A nanobody against the biotin carboxyl carrier protein

The starting design was a nanobody of 125 residues, docked through its CDR2 and CDR3 loops onto the biotin carboxyl carrier protein of bacterial acetyl-CoA carboxylase. Every structure here was computed and every outcome came from comparing predicted interfaces, so nothing was measured.

Target: MEVKAPIVGTFYRAPSPDAEPFVKEGDTVKKGQVLCIIEAMKLMNEIESEVAGVVRKVLVNNGEPVEYGQVLFIIEPA

Starting nanobody: QVQLQESGGGLVQAGGSLRLSCAASGRTSGLARYGWFRKAPGKEREFVAAIILVIEDLYYADSVKGRFAFSRDNAKNTVYLQMNSLKPEDTAVYYCVASTSVKLPPTVEEAYSYWGQGTQVTVSS

The two are predicted to dock like this:
């Protein structure tokens, strides 16, 4: 299952610069679990998993721009 | 889960300065923002300042811009509010606040799950 960017913005993997990422490859996630933040013009968007499953891929680096519809994560549904 | 402890309040004459501190303890690794609110006698609680940690961006109420400075100790779970050019109107109980979520605007009380007990700031004329 592909998790795609719903907006153009900047991708952040963690809640703060010093924190662990929300998720890493191999992590089990629950439905509704925050995967990342996309920031657009200081508006913060929490991107949540729509399924319970395992994170197979993280496709974007922290601090990088993303485009609408760009694939951010690959999650294997449980 | 997260405890916030303010310090640094007190009595100061108008034009003076105070520096408030807020030490966070407990499960602080998921915190996404810190802020300060204040409650003056006869007024509603109001937003003072906030930081969104991941973008390190600062927000100030218009009434304090240019006089107050928010900062964070990189090595500690501590945030500060440097209050300069204090006015009697700044008299209030100041509350440190924090949250793990960034969904709501940083200026609203509902954005913050964790609240300190408050520290009194009194500015005499």
């Amino acid at each position: 299952m592909e998790v795609k960017a719903p907006i153009v913005g900047t991708f952040y993997r963690a809640p703060s610069p010093d924190a662990e990422p929300f998720v890493k490859e191999g992590d089990t996630v629950k439905k509704g679990q925050v995967l990342c933040i996309i920031e657009a013009m200081k508006l913060m968007n929490e991107i949540e998993s729509e399924v319970a499953g395992v994170v197979r891929k993280v496709l974007v680096n922290n601090g990088e721009p993303v485009e609408y519809g760009q694939v951010l994560f690959i999650i294997e549904p449980a | 889960q997260v405890q916030l402890q303010e310090s640094g309040g007190g009595l100061v004459q108008a034009g003076g300065s105070l520096r408030l501190s807020c030490a966070a303890s407990g499960r602080t690794s998921g915190l996404a923002r810190y802020g300060w609110f204040r409650k003056a006698p006869g007024k509603e609680r109001e937003f003072v300042a906030a930081i969104i940690l991941v973008i390190e961006d600062l927000y100030y109420a218009d009434s304090v811009k240019g006089r107050f400075a928010f900062s964070r100790d990189n090595a500690k779970n501590t945030v500060y509010l440097q209050m300069n050019s204090l006015k009697p109107e700044d008299t209030a109980v100041y509350y440190c606040v924090a949250s793990t979520s960034v969904k709501l605007p940083p200026t609203v009380e509902e954005a913050y799950s964790y609240w300190g007990q408050g520290t009194q700031v009194t500015v005499s004329s």

Numbering runs sequentially along each chain and follows no antibody scheme. In the binder's CDR2, I52 rested on target M44, V54 on Y12 and P15, and I55 on Y12, E39 and M44. Binder L53 and E56 lay against the target's loop residues S16 and P17, respectively, and binder D57 formed a salt bridge with target K42.

From CDR3, V102 sat on the target's strand residues I37, M44 and E46. On either side of it, S101 hydrogen-bonded to target E46 and K103 paired with target E48. Framework R72 added a salt bridge to target D18. Each round made one swap in the binder and was judged against the incumbent, the best design up to that point.

Round 1 tried E56→W in CDR2, where the glutamate had leaned on target P17. When the tryptophan was introduced, the predicted complex was weaker. The variant could not be placed on the target with confidence, so there were no contacts to interpret. Aromatic rings often stack well on proline, but a neighbouring proline was evidently not enough to make this one useful.

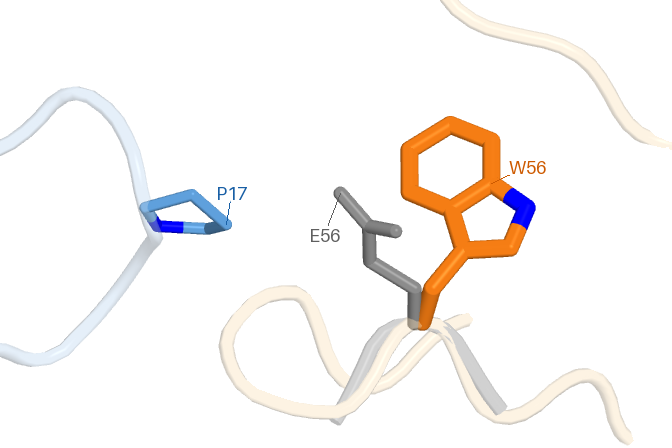
E56→W beside target P17, with the old side chain in gray, the new one in orange and the target in blue. Throughout, dashed lines are the polar contacts of just the one model drawn; the discussion ignores those that don't recur across predictions.

Round 2 made I52→L, at a CDR2 position that touched target M44. The computed outcome, relative to the incumbent, was a loss. Leucine still reached M44, while binder V54 traded its contact with target P15 for one with M44. The two isomers differ in where they branch, so the shape of isoleucine may have helped to hold the loop in place.

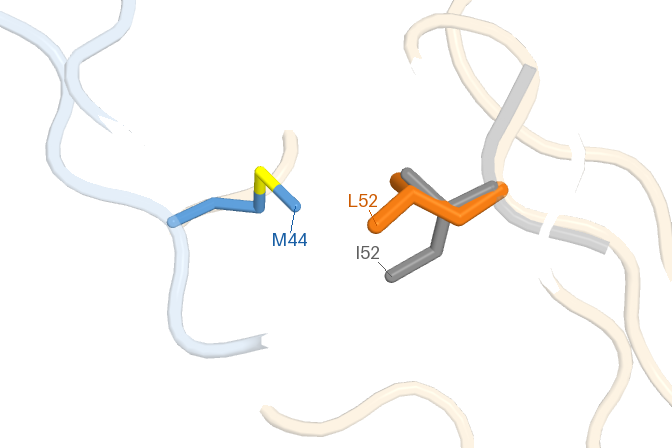
I52→L with target M44.

Round 3 turned to CDR3 with K103→L. The lysine had lain along target E46 and formed a salt bridge with E48. With this swap, binding would probably be compromised. No reliable binding pose emerged. Leucine cannot pair with a carboxylate, and this acidic stretch of the target plausibly needed a positive partner. The starting design remained the incumbent.

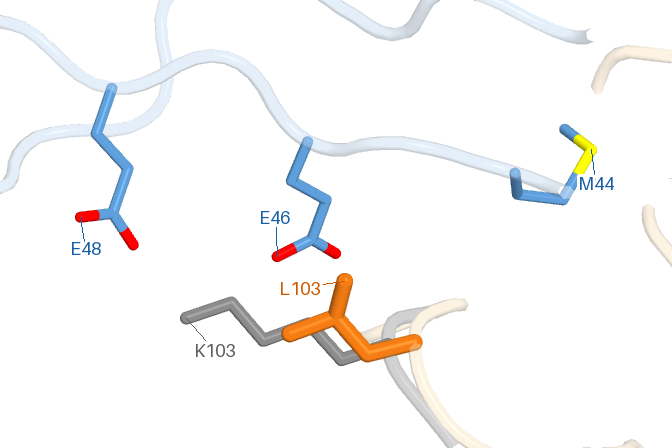
K103→L with target M44, E46 and E48.

Round 4 tested Y59→R in CDR2, where the tyrosine had only grazed target K42. With arginine in place, the modelled complex was tighter. R59 hydrogen-bonded to the backbone of K42. Placing an arginine near a lysine might look unfavourable, but a backbone carbonyl can accept a hydrogen bond whatever the charge of its side chain, and that bond was the likely source of the gain. The swap was carried forward.

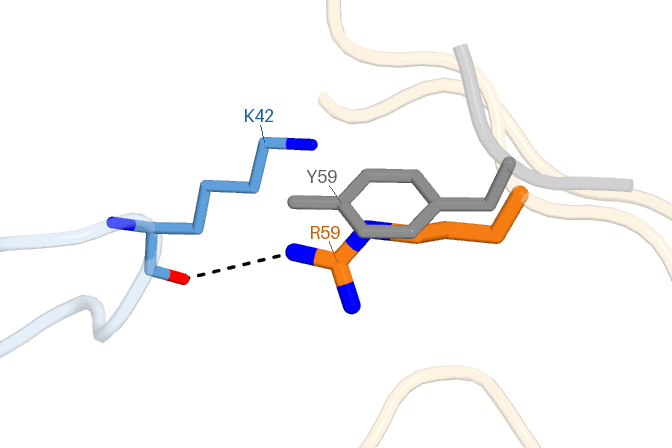
Y59→R with target K42.

Round 5 made V102→I. This CDR3 valine had sat on target I37, M44 and E46, with a backbone hydrogen bond to E46. Against the incumbent, the prediction was a large loss. Isoleucine kept all of those contacts, so they did not explain the drop. Binder V54 did shift, gaining contact with target M44 and exchanging its packing on P15 for a backbone hydrogen bond. One reading was that valine already filled the space and the extra carbon disturbed the fit nearby.

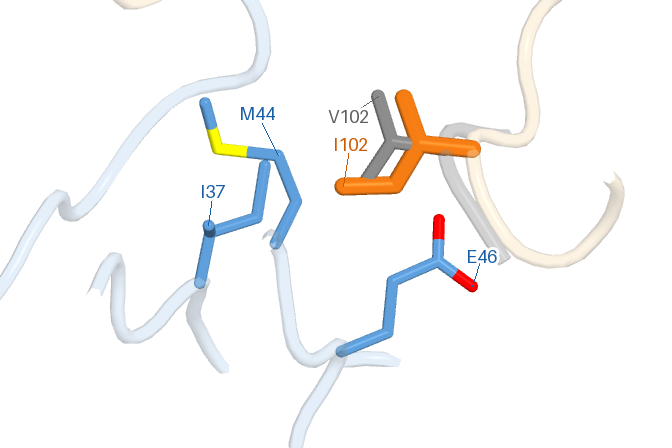
V102→I with target I37, M44 and E46.

Round 6 tried S101→I next door, replacing the serine that hydrogen-bonded to target E46. Binding was expected to be badly compromised by the change. The isoleucine only brushed E46. It had no hydroxyl to offer the carboxylate and was considerably bulkier, which suggested a site suited to a small polar side chain.

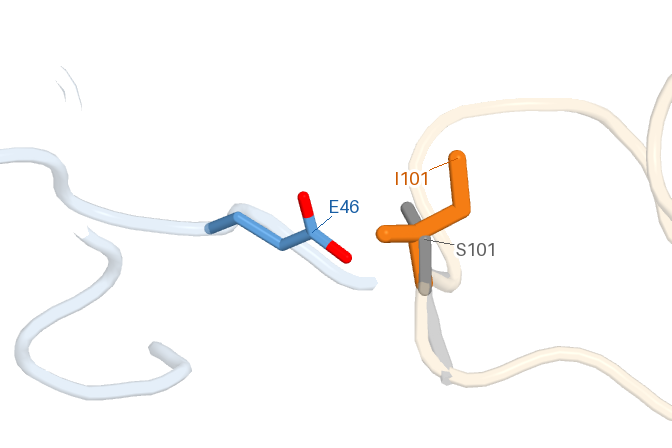
S101→I with target E46.

Round 7 moved to CDR1 with L31→I. The leucine had been in only marginal contact with target P15 and S16. When isoleucine took its place, the predicted complex was essentially no different. The new side chain stayed just as peripheral, probably too far out for its branching to matter. The incumbent still carried Y59→R alone.

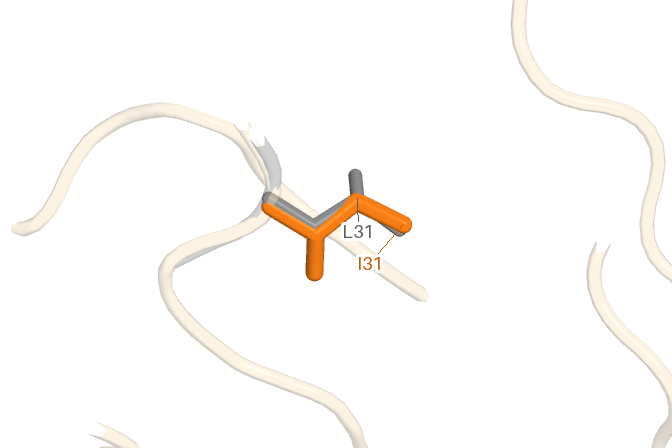
L31→I, with no target residue close enough to be drawn.

Round 8 tested G30→R, also in CDR1, where the glycine had scarcely reached target P15. The computed result over the incumbent was a gain. Arginine lay against P15 and hydrogen-bonded to the backbone of target E20. Its long aliphatic stem could cover the proline ring while its tip found a polar partner, which likely put an unused edge of the interface to work. The swap joined Y59→R in the incumbent.

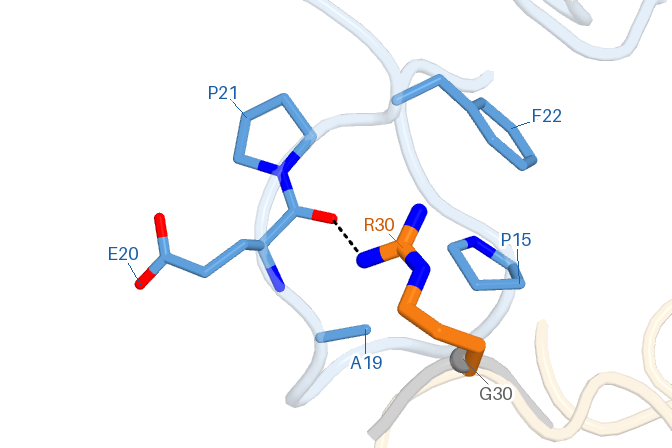
G30→R with target P15, A19, E20, P21 and F22.

Round 9 repeated L31→I, now with R30 as its neighbour. The leucine still only skimmed target P15 and S16. Binding would probably be about untouched by the swap. Isoleucine made the same faint contacts, and although binder I55 picked up a contact with target K42, no clear benefit followed. The incumbent kept its leucine.

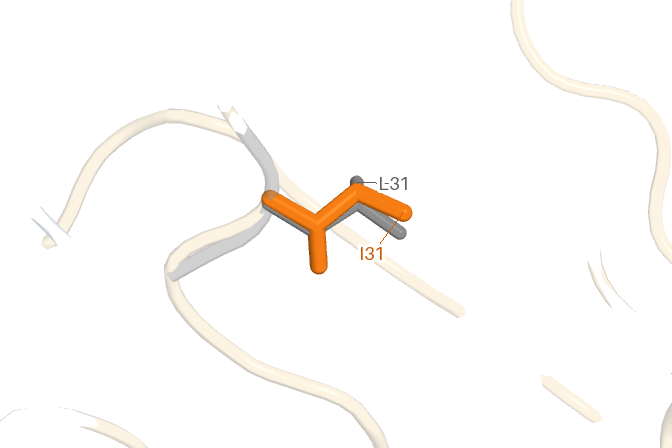
L31→I in the R30 background, with no target residue near enough to show.

Round 10 made R33→Q, at a CDR1 position with no consistent contact with the target. Once glutamine was introduced, the modelled complex was tighter. Q33 made no lasting contact either. Binder I55 gained contact with target K42, but that had also happened in round 9 without a gain, so the contacts left the result unexplained. An indirect effect on loop shape or charge was possible. The incumbent became G30→R + R33→Q + Y59→R.

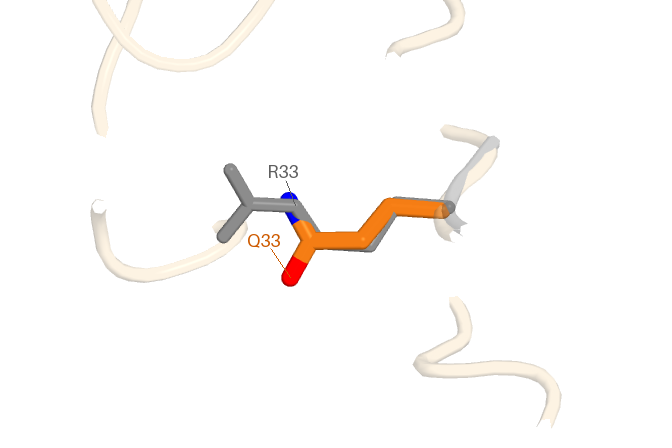
R33→Q, with no target residue close enough to be drawn.

Round 11 tried I55→V in CDR2. By then the isoleucine touched target Y12, E39, K42 and M44. Compared with the incumbent, the predicted outcome was a loss. Valine held on to Y12, E39 and M44 but no longer reached K42. Binder V54 gained a backbone hydrogen bond with target P15 and lost a contact with S16 that it had in the incumbent. Being a carbon shorter, valine probably filled the site less completely.

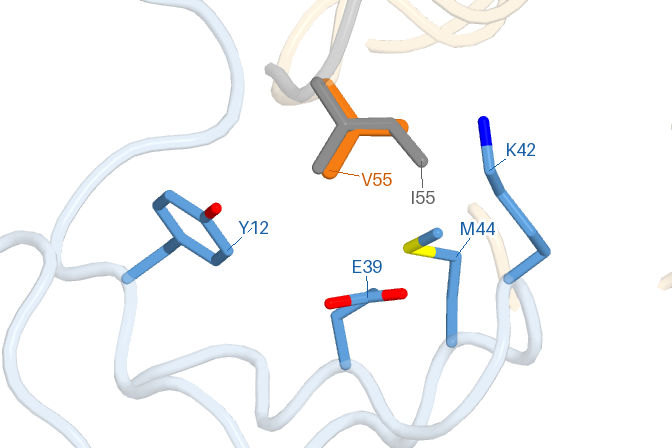
I55→V with target Y12, E39, K42 and M44.

Round 12 put I55→K into the same site, among target Y12, E39, K42 and M44. With lysine there, binding would probably be severely compromised. K55 lay against E39 and formed a salt bridge with it, but gave up Y12, K42 and M44. Elsewhere in the binder, V54 slid from target P15 and S16 onto M44, D57 lost its packing on K42, and R59 ended up near the like charge of K42. The new ion pair apparently could not pay for the lost nonpolar contact and the disturbed loop.

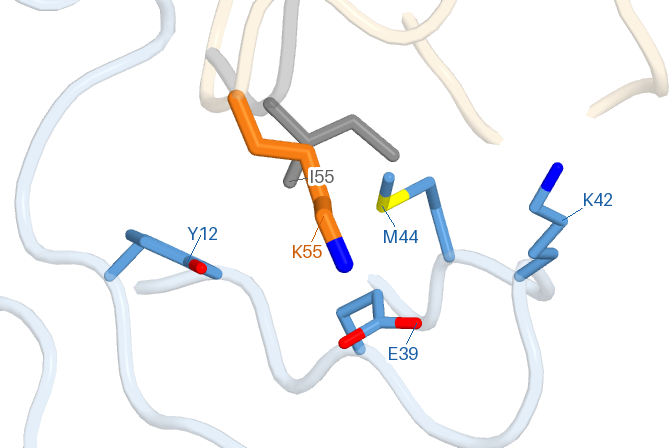
I55→K with target Y12, E39, K42 and M44.

Round 13 tested I55→M, again replacing the isoleucine that spanned target Y12, E39, K42 and M44. When methionine was introduced, the predicted complex was much weaker. It touched E39 and M44 but neither Y12 nor K42, and binder V54 came off target S16. Hydrophobicity alone was therefore unlikely to be enough. Methionine and lysine are both flexible and unbranched, and both had lost Y12.

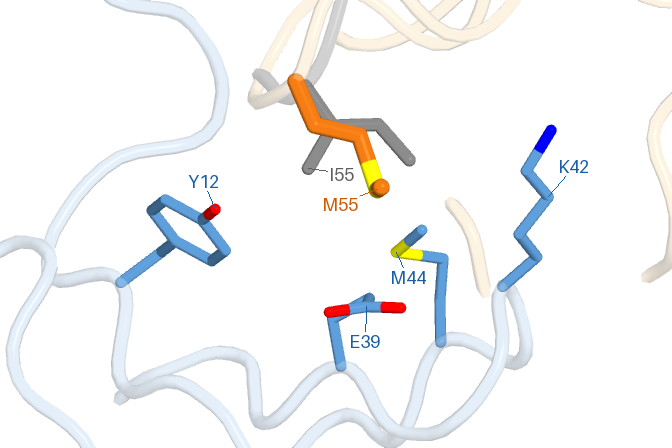
I55→M with target Y12, E39, K42 and M44.

Round 14 made L31→M, at the CDR1 leucine on the fringe of target P15 and S16. Set against the incumbent, the computed outcome was a wash. Methionine was no more engaged than leucine, and a new backbone hydrogen bond between binder V54 and target P15 made no evident difference. The position seemed indifferent among these similarly sized nonpolar residues, and the swap was not kept.

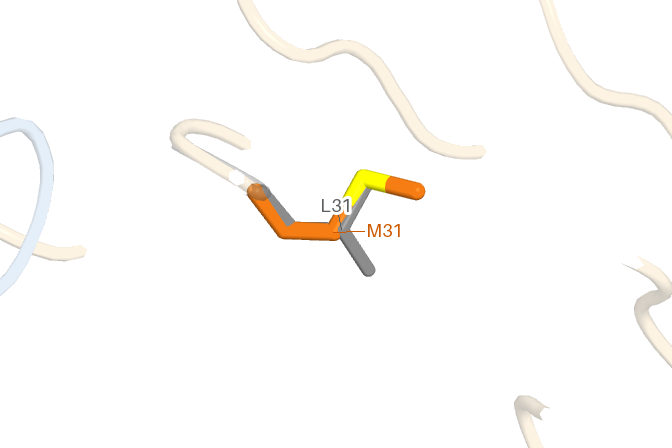
L31→M, with no target residue within drawing range.

Round 15 tried I55→T, returning to the isoleucine's seat on target Y12, E39, K42 and M44. Binding was expected to suffer with this swap. Like valine, threonine kept Y12, E39 and M44 and fell short of K42. Both branch at the beta carbon, as isoleucine does, and both cost less than lysine or methionine. The series suggested that early branching preserved the contact with Y12, while the extra length of isoleucine completed the fit.

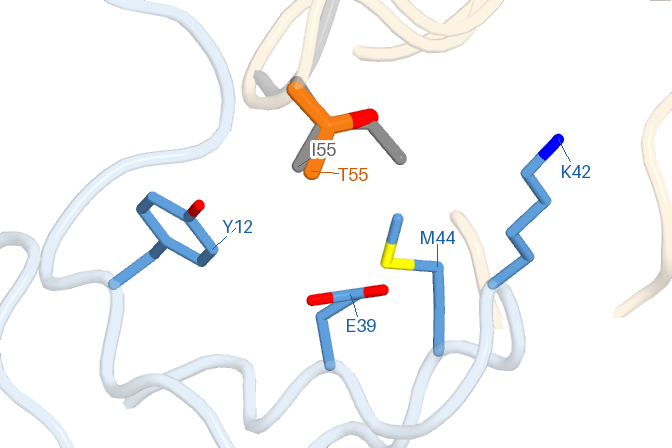
I55→T with target Y12, E39, K42 and M44.

Round 16 tested D57→L in CDR2, where the aspartate had both rested on target K42 and formed a salt bridge with it. With leucine introduced, the modelled complex was about as tight as before. L57 still lay against K42, without the charge pairing, while binder I55 lost its contact with that lysine. Binder V54 gave up packing on target P15 and S16 but gained I37 and a backbone hydrogen bond with P15. Either the salt bridge was worth little or the rearrangement offset its loss. The incumbent retained D57.

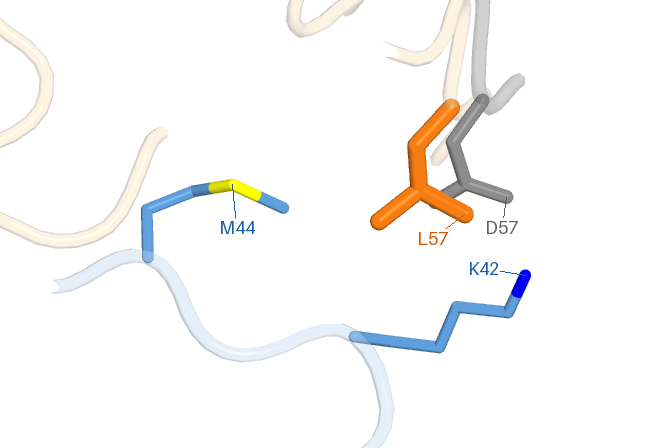
D57→L with target K42 and M44.

Round 17 made S101→Y, at the CDR3 serine hydrogen-bonded to target E46. The predicted outcome, with the incumbent as reference, was a heavy loss. No trustworthy pose was found for the variant. Tyrosine has a hydroxyl, but carries it on a large ring far from the backbone. Taken with the isoleucine result, this pointed to a need for a small side chain that could donate a hydrogen bond at short range.

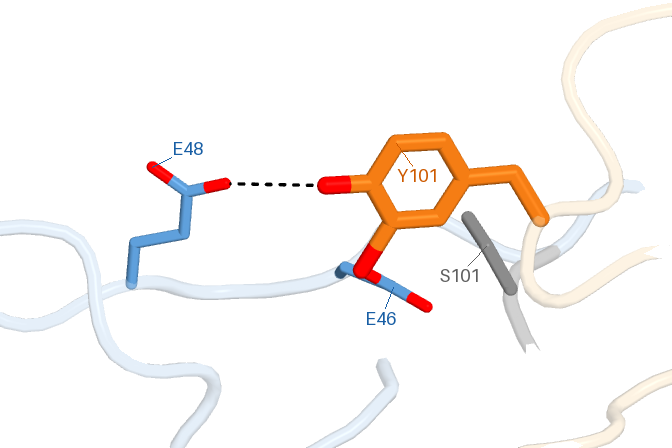
S101→Y with target E46 and E48.

Round 18 tried V54→Y in CDR2, where the valine sat on target Y12, P15 and S16. With this swap, binding would probably be greatly compromised. The tyrosine kept those partners, added A14 and P17, and hydrogen-bonded to target N62, while binder R30 gained a hydrogen bond to the backbone of target P21. These contacts did not explain the loss. The ring may have been too bulky to fit without strain, and a wider footprint was no guarantee of a better prediction.

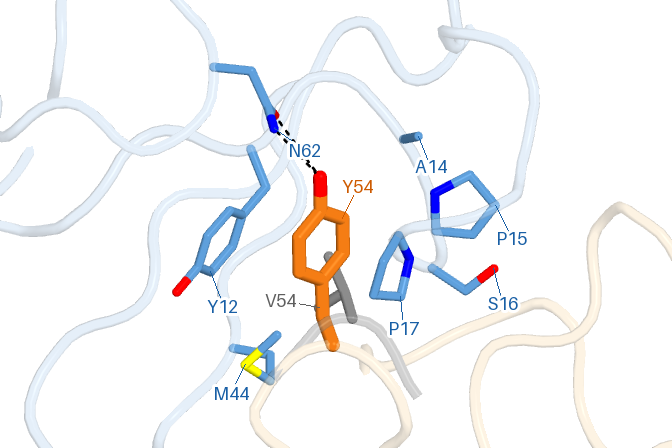
V54→Y with target Y12, A14, P15, S16, P17, M44 and N62.

The best design overall was G30→R + R33→Q + Y59→R. It was predicted to bind far better than the starting design, and its interface was modelled with confidence. It kept the original CDR3 contacts and most of those from CDR2, although the salt bridge from binder R72 to target D18 no longer appeared.

Final nanobody: QVQLQESGGGLVQAGGSLRLSCAASGRTSRLAQYGWFRKAPGKEREFVAAIILVIEDLRYADSVKGRFAFSRDNAKNTVYLQMNSLKPEDTAVYYCVASTSVKLPPTVEEAYSYWGQGTQVTVSS

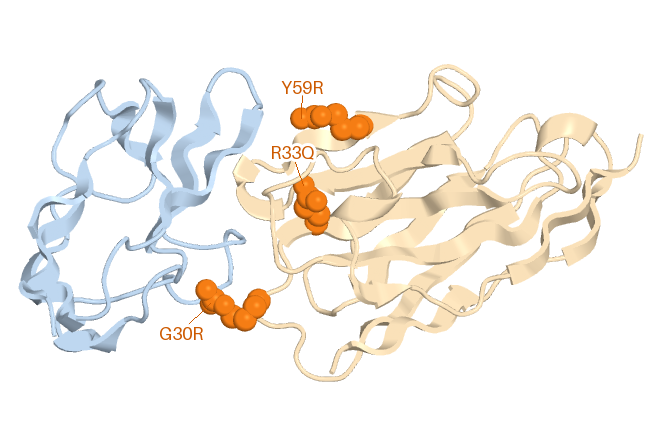
The whole final complex, with the target in pale blue, the binder in pale orange and the side chains that differ from the start as orange spheres.

For this target, the predictions favoured compact, beta-branched nonpolar side chains over the surface around Y12, I37 and M44: isoleucine at binder positions 52 and 55, and valine at 54 and 102. The target's acidic E46 and E48 were best served by a small hydrogen-bond donor, serine, at binder 101 and a positive lysine at 103. The predicted gains came outside this core, from arginines at binder 30 and 59 that reached the target backbone at E20 and K42, and from glutamine at 33 for reasons that stayed unclear. Binder 31 tolerated isoleucine or methionine, and 57 tolerated leucine.

The predictions argued against large aromatics at binder 54, 56 and 101, against nonpolar replacements facing E46 and E48, and against shorter or unbranched side chains at 55. They also disfavoured swaps as conservative as I52→L and V102→I, which suggested that the core depended on exact shape.